The starting design is an antibody Fv set against a DUF424 domain-containing protein from Euryarchaeota. Loops from its heavy chain (HC) and light chain (LC) gather around a helical stretch of the target.

Target: MYLKIHNIPGQGSILAACDAELMGKTLTSPLCDVEIDPSFYGDTRATEEELLAALADVCSANLMGKRVCDIAIKAGLLEIESCLLIEGVPHAQIYGV

Starting design: VH: EVQLVQSGAEVKKPGSSVKVSCKASGGNFRILAISWVRQAPGQGLEWMGAIFLLFDSIDYAQKFQGRVTITADESTSTAYMELSSLRSEDTAVYYCAREIVSSGGLDYWGQGTLVTVSS VL: NFMLTQPHSVSESPGKTVTISCTRSSGSITYTGVQWYQQRPGSAPTTVIYENNKRPSGVPDRFSGSIDSSSNSASLTISGLKTEDEADYYCQSLDDIIYVVIFGGGTKLTVL

Co-folded model of the target and the binder:
Amino acid sequence: MYLKIHNIPGQGSILAACDAELMGKTLTSPLCDVEIDPSFYGDTRATEEELLAALADVCSANLMGKRVCDIAIKAGLLEIESCLLIEGVPHAQIYGV
Amino acid sequence: EVQLVQSGAEVKKPGSSVKVSCKASGGNFRILAISWVRQAPGQGLEWMGAIFLLFDSIDYAQKFQGRVTITADESTSTAYMELSSLRSEDTAVYYCAREIVSSGGLDYWGQGTLVTVSS
Amino acid sequence: NFMLTQPHSVSESPGKTVTISCTRSSGSITYTGVQWYQQRPGSAPTTVIYENNKRPSGVPDRFSGSIDSSSNSASLTISGLKTEDEADYYCQSLDDIIYVVIFGGGTKLTVL
């Protein structure tokens, strides 16, 4: 997987994480295209342990992909029903982490 | 706990197809990921693909792309694997197993289905 | 995708300790969790280790797993060997670039 922490002055931190297979792809929804871009999701490989540690340290998270979503579900940080499917790819936003 | 029960052994001719069933019980079928793994006589384990019911998606191993079709029937809690254009090297035991999406780990296995392809 | 290489066979005496290696050919062994399966003749595989070093309920604590990132390998260690441990052992990991479950070639453990 990839992950990146975005620090917003005065707003806190946002974790962006995605499955490795998604990097560089564009997913199409009825509303718009979603680009899986390294500027947002990062360009350095990360482990499950690093994702869990980052989830503990951030105010919110943006997760893209079945692996990153399953990790958050198993950790009790995400309800299965909260995932949105975009071209069969689960996406979730977690607030107040 | 999840239990997986597979259909019985089959003998097939080259060029035909086989469809193996895997009935799940003891859990919520809609949230399962079901993997298919084969093992030729005296050989190792080989992953064929998986259906991810919660995510309504399917992944196939490249080797089997175009020959394997994985489906599921929620009303019977049953997953299926169909392998077409059978050859003698497809003679194997075919297993279904519950897959953990994050690791690809397989924690509950069916009993296996022997498929023999002979002329 | 990558390969997982295991020794073809290992043997050891009852009561001794054996270690089975599993080396990943490309990309880090740490990228995804490593599972270990035991398969007795005529039976389906069963999990003895998951997520590198965790044991399912009912698996004795003489089974242990470890990762060595410097050699890019995983190990299954079985201490206090019993004759019932004679089986084939497979390591398994996930290629998360293309989502493929990868098995090692398997190791035949003989308890002499």

Numbering runs sequentially along each chain, and residues without HC or LC belong to the target. CDR-H2 meets Lys66, Ile80 and Pro90, CDR-H3 lies along Lys66 to Lys74, and the LC forms salt bridges with Arg45, Arg67 and Lys74.

All structures and binding effects here are computed, not measured in a laboratory. Each trial edits the reference, meaning the best design so far.

## Trial 1

Problem: Is LC Thr32Trp bad news for binding?

Solution: Yes, predicted binding suffers greatly. This CDR-L1 threonine only grazes Arg67. Tryptophan may be too bulky here, but the variant yields no reliable pose to check.

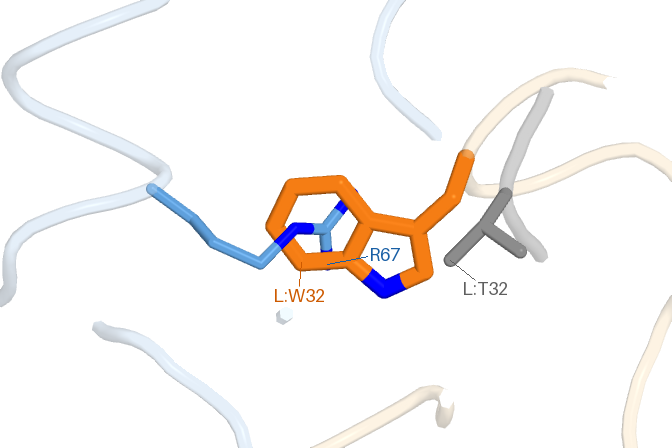
LC Thr32Trp overlaid on the reference pose near Arg67, with the old side chain gray, the new one orange and target residues blue. Dashes in these pictures mark polar contacts in a single prediction; only those that persist from model to model count as bonds in the text.

## Trial 2

Problem: Is the HC Val101Glu variant worse at binding than the reference?

Solution: No, they are predicted to be comparable, and the reference stays. In CDR-H3, valine's packing against Lys66 and Asp70 gives way to a negative charge near Asp70. HC Ser102 switches a hydrogen bond from Lys74 to Glu48, so local adjustment may absorb the cost.

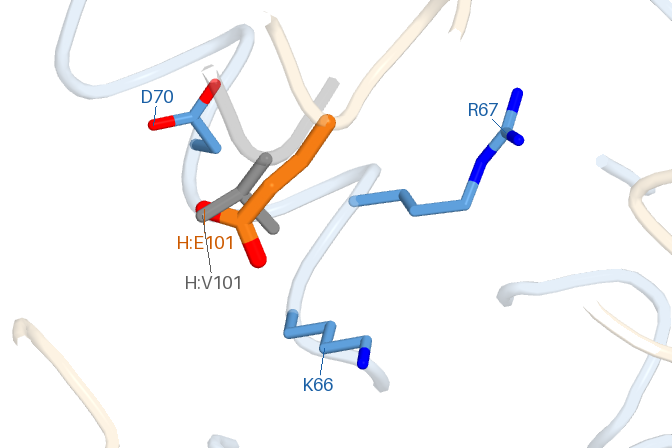
HC Val101Glu with Lys66, Arg67 and Asp70.

## Trial 3

Problem: If HC Ser102Arg were the only difference from the reference, would binding remain the same?

Solution: No, it is predicted to fall sharply. This CDR-H3 serine hydrogen-bonds to Lys74, makes backbone hydrogen bonds with Arg67 and Asp70, and touches Ile71. The variant cannot be placed confidently, perhaps because arginine overfills this snug site.

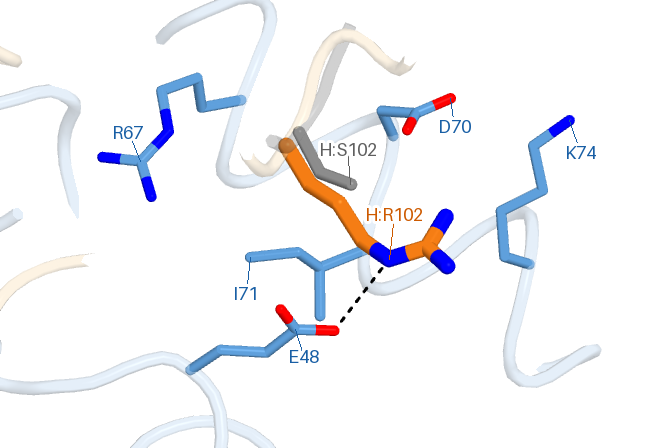
HC Ser102Arg among Glu48, Arg67, Asp70, Ile71 and Lys74.

## Trial 4

Problem: What is the binding outcome of HC Phe55Trp?

Solution: A large predicted improvement, making this the reference. In CDR-H2, phenylalanine rests on Lys66 and Pro90. Tryptophan keeps both and reaches Cys69, Ile73, Cys83 and Leu85, so its larger ring probably fills this hydrophobic pocket better.

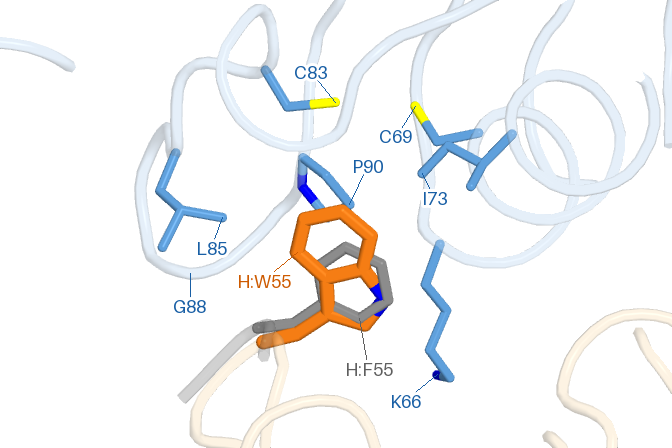
HC Phe55Trp with Lys66, Cys69, Ile73, Cys83, Leu85 and Pro90.

## Trial 5

Problem: Is HC Phe52Arg + LC Ile97Trp + LC Tyr99His bad news for binding?

Solution: Yes, modelled binding suffers badly. In the reference, HC Phe52 leans on Lys66, LC Tyr99 covers Lys66 and Arg67, and LC Ile97 skims Ala20, Glu21 and Arg45. No dependable pose emerges for the variant. Arginine may repel Lys66, but no single edit can be blamed.

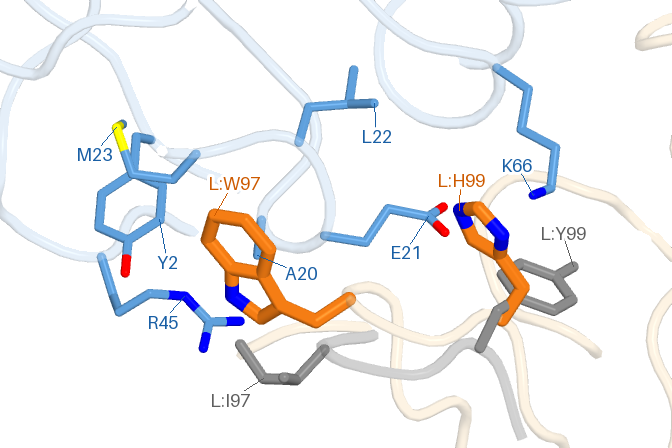
LC Tyr99His + LC Ile97Trp overlaid on the reference pose near Ala20, Glu21, Arg45 and Lys66.

## Trial 6

Problem: Does HC Trp55Ile + LC Asp96Gln + LC Tyr99Arg bind worse than the reference?

Solution: Yes, far worse by prediction, with no trustworthy pose. The edits remove the pocket's tryptophan, the CDR-L3 charge that pairs with Arg45 and Arg67, and the ring against Lys66 and Arg67. Any of these could matter.

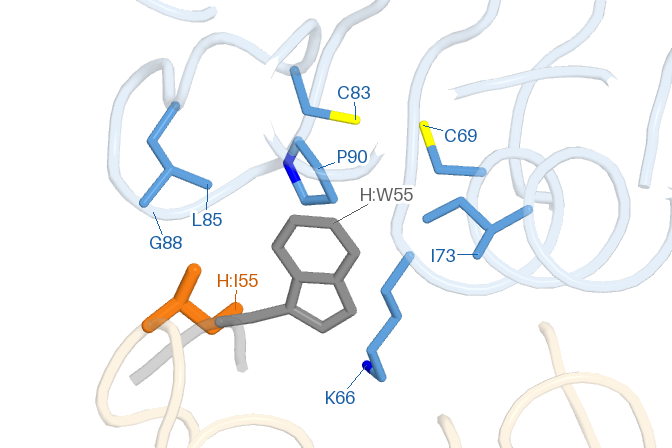
HC Trp55Ile overlaid on the reference pose near Lys66, Ile73, Leu85 and Pro90.

## Trial 7

Problem: With HC Val101Thr as the only difference, does binding remain the same?

Solution: No, predicted binding increases, and this becomes the reference. Both side chains sit against Lys66, Arg67 and Asp70 here. Threonine adds a hydroxyl at similar size, but the unchanged contacts do not explain the gain.

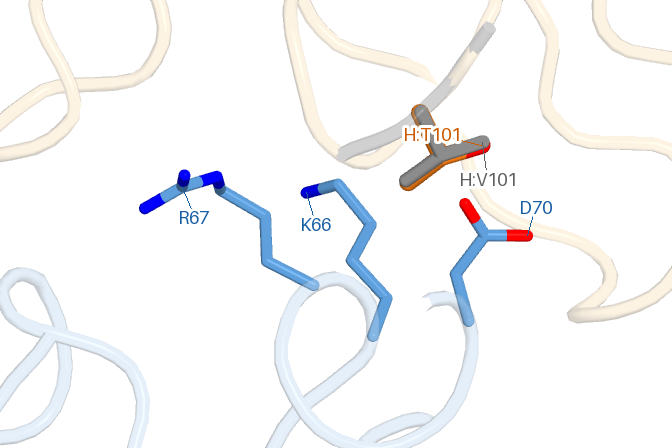
HC Val101Thr beside Lys66, Arg67 and Asp70.

## Trial 8

Problem: What does LC Tyr31Glu do to binding?

Solution: It brings a large predicted reduction. In CDR-L1, glutamate keeps tyrosine's contact with Arg45 and adds a salt bridge. However, HC Ser102 loses its backbone hydrogen bond to Asp70, and LC Glu51 its salt bridge to Lys74. Those losses may outweigh the new pairing.

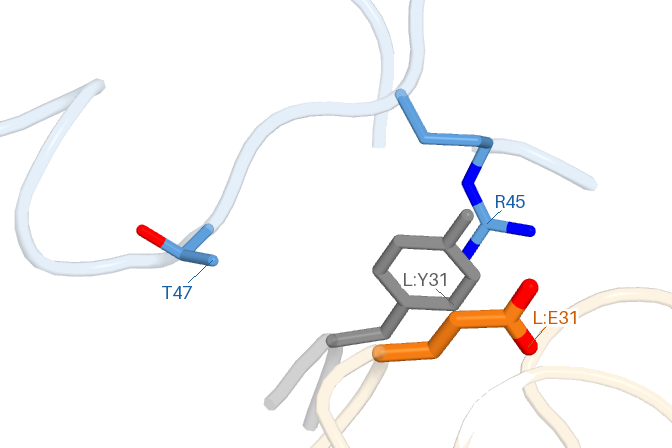
LC Tyr31Glu with Arg45 and Thr47.

## Trial 9

Problem: Is HC Trp55Phe + HC Ser57Thr + HC Thr101Val bad news for binding?

Solution: Yes, computed binding drops steeply. HC Phe55 retains only Lys66 and Pro90, and HC Val101 loses Arg67. HC Thr57 reaches Gly88, where serine has no stable partner, and contacts form elsewhere with Ile80 and Ala20. These apparently cannot offset undoing two favorable edits.

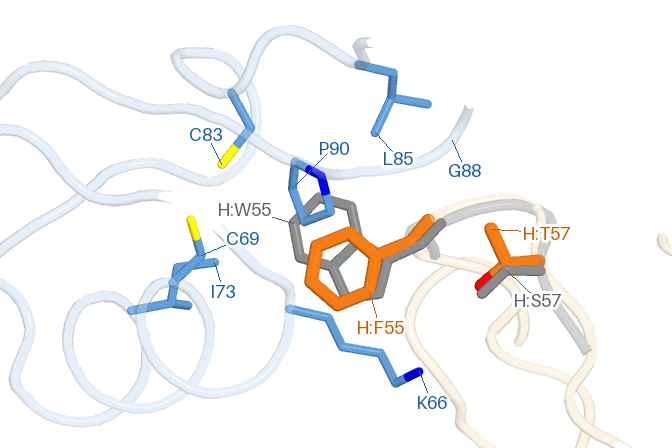
HC Trp55Phe + HC Ser57Thr with Lys66, Ile73, Leu85, Gly88 and Pro90.

## Trial 10

Problem: Is the HC Ile31His variant a worse binder than the reference?

Solution: No, they are comparable in the model, so the edit is not kept. In CDR-H1, histidine settles against Ile80, which isoleucine merely brushes, without evident benefit.

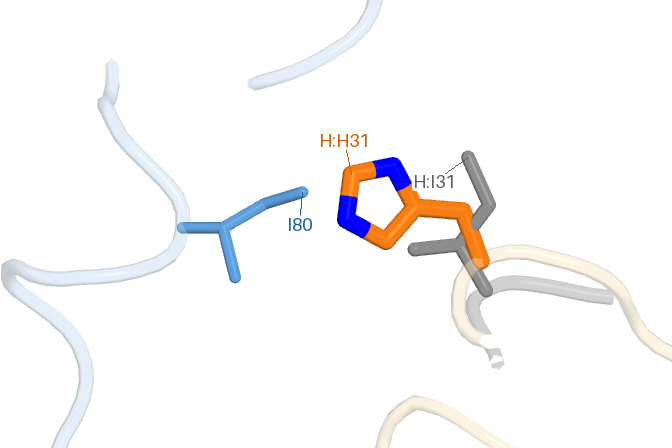
HC Ile31His beside Ile80.

## Trial 11

Problem: Would binding remain the same with HC Thr101Trp + LC Leu94Tyr + LC Tyr99Gln?

Solution: No, it is expected to decrease greatly. HC Trp101 gives up threonine's close packing and only skims Glu48 and Arg67. LC Tyr94 adds a hydrogen bond to leucine's partner Arg67, while LC Gln99 leaves Lys66 and Arg67 for Glu21. CDR-H2 gains contacts, but HC Ser102 loses hydrogen bonds to Asp70 and Lys74, and LC Glu51 its salt bridge. Together, the edits seem to disturb the grip on the helix.

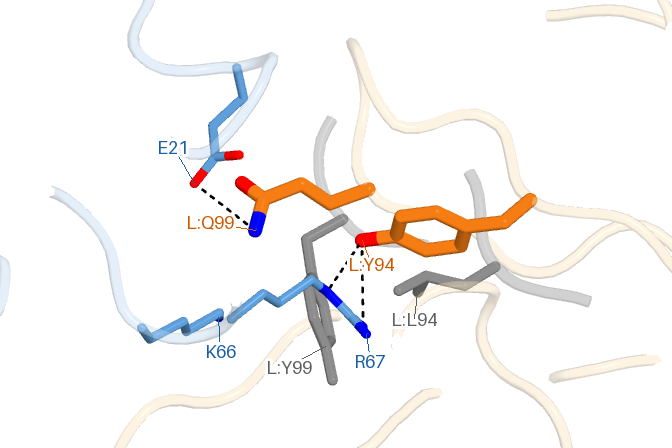
LC Tyr99Gln + LC Leu94Tyr with Glu21, Lys66 and Arg67.

## Trial 12

Problem: What is the binding outcome of HC Phe52Asn?

Solution: A predicted reduction. This CDR-H2 phenylalanine lies against Lys66, whereas asparagine makes no lasting contact, and HC Trp55 also loses Cys69. The ring probably helps by covering lysine's hydrocarbon stem.

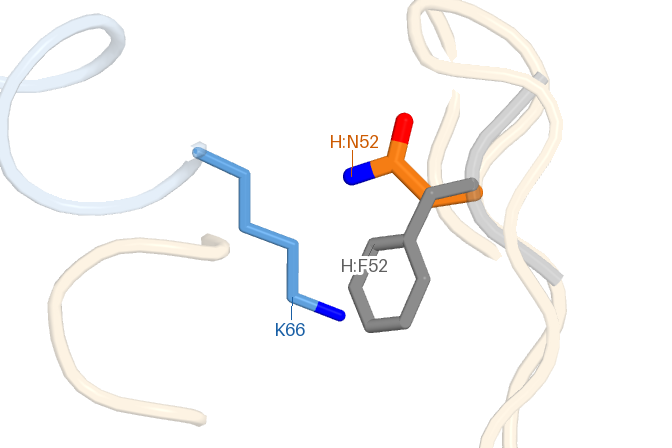
HC Phe52Asn beside Lys66.

## Trial 13

Problem: Is HC Ile31Lys + HC Leu54Pro + HC Thr101Val bad news for binding?

Solution: No, good news: predicted binding rises, and all three edits enter the reference. HC Lys31 firms up a faint contact with Ile80, HC Pro54 keeps leucine's contact there, and HC Trp55 trades Cys69 for Ile80. HC Val101 holds Lys66 and Asp70 but loses Arg67. Closer packing around Ile80 may explain the gain, though no edit is isolated.

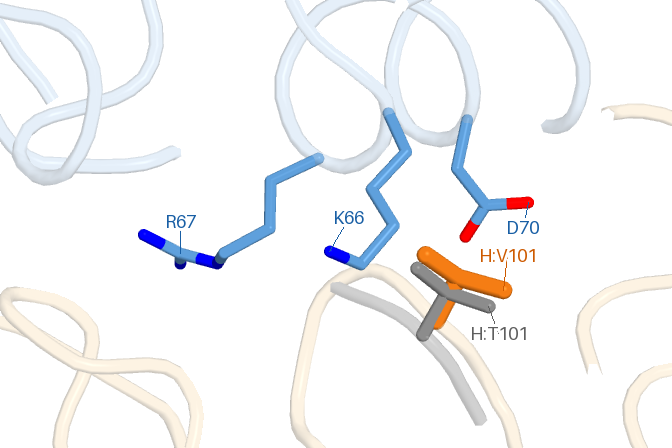
HC Thr101Val with Lys66, Arg67 and Asp70.

## Trial 14

Problem: Is the HC Trp55Phe variant worse at binding than the reference?

Solution: Yes, it is predicted to be worse. Phenylalanine keeps Lys66, Leu85 and Pro90 but misses Ile73, Ile80 and Cys83, again suggesting that the pocket suits the larger ring.

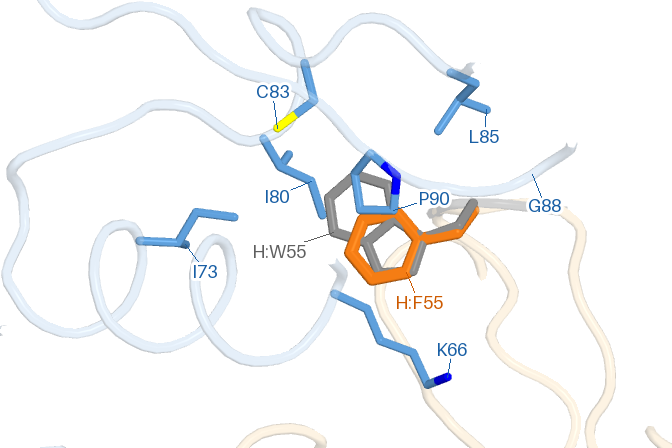
HC Trp55Phe with Lys66, Ile73, Ile80, Cys83, Leu85 and Pro90.

## Trial 15

Problem: If HC Asp59Gly were the only difference, would binding remain the same?

Solution: No, modelled binding decreases. This CDR-H2 aspartate forms a salt bridge with Lys66 despite lying near the like-charged Glu21. Glycine engages neither, so the bridge appears worth more than relief from repulsion.

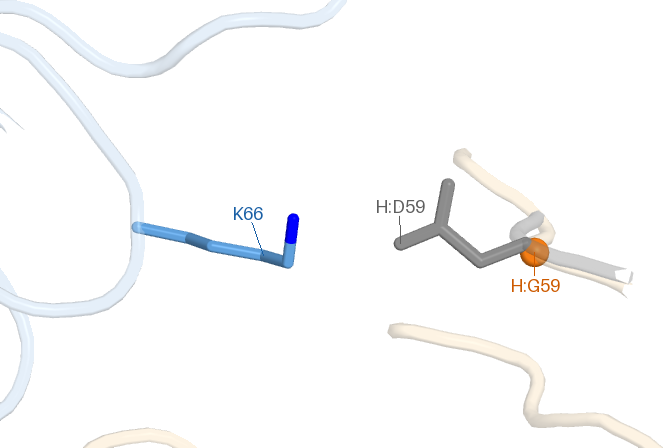
HC Asp59Gly beside Lys66.

## What this target wants

The best design comes from trial 13. It carries HC Ile31Lys + HC Leu54Pro + HC Phe55Trp and is predicted to bind far better than the start, with a confidently modelled interface.

Final design: VH: EVQLVQSGAEVKKPGSSVKVSCKASGGNFRKLAISWVRQAPGQGLEWMGAIFLPWDSIDYAQKFQGRVTITADESTSTAYMELSSLRSEDTAVYYCAREIVSSGGLDYWGQGTLVTVSS VL: NFMLTQPHSVSESPGKTVTISCTRSSGSITYTGVQWYQQRPGSAPTTVIYENNKRPSGVPDRFSGSIDSSSNSASLTISGLKTEDEADYYCQSLDDIIYVVIFGGGTKLTVL

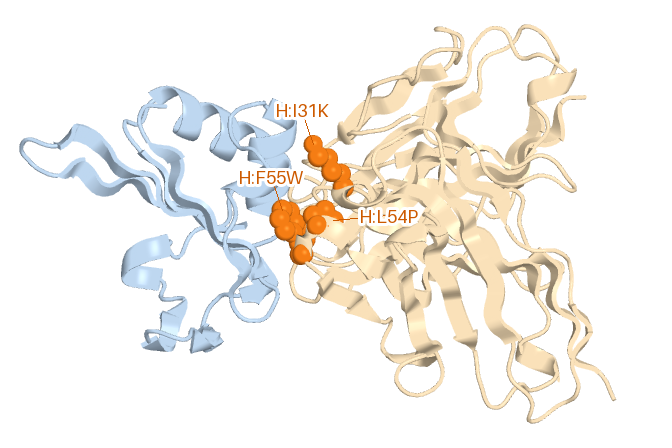
The final complex, with the target pale blue, the binder pale orange and side chains that differ from the start as orange spheres.

The predictions favor tryptophan at HC 55 in the hydrophobic pocket, with Lys66 held by an aromatic ring at HC 52 and an acid at HC 59. Along the helix, they favor small, hydrogen-bonding serine at HC 102. HC 101 accepts valine or glutamate, with threonine ahead as a single edit. Lysine at HC 31 and proline at HC 54, both against Ile80, are supported only in combination.

On the LC, the predictions favor keeping LC Tyr31 against Arg45. LC Leu94, LC Asp96 and LC Tyr99 supply packing and charge around Arg67, though none is tested alone. The predictions argue against bulky replacements at LC 32 and HC 102, and against new contacts that cost the existing bonds to Asp70 and Lys74.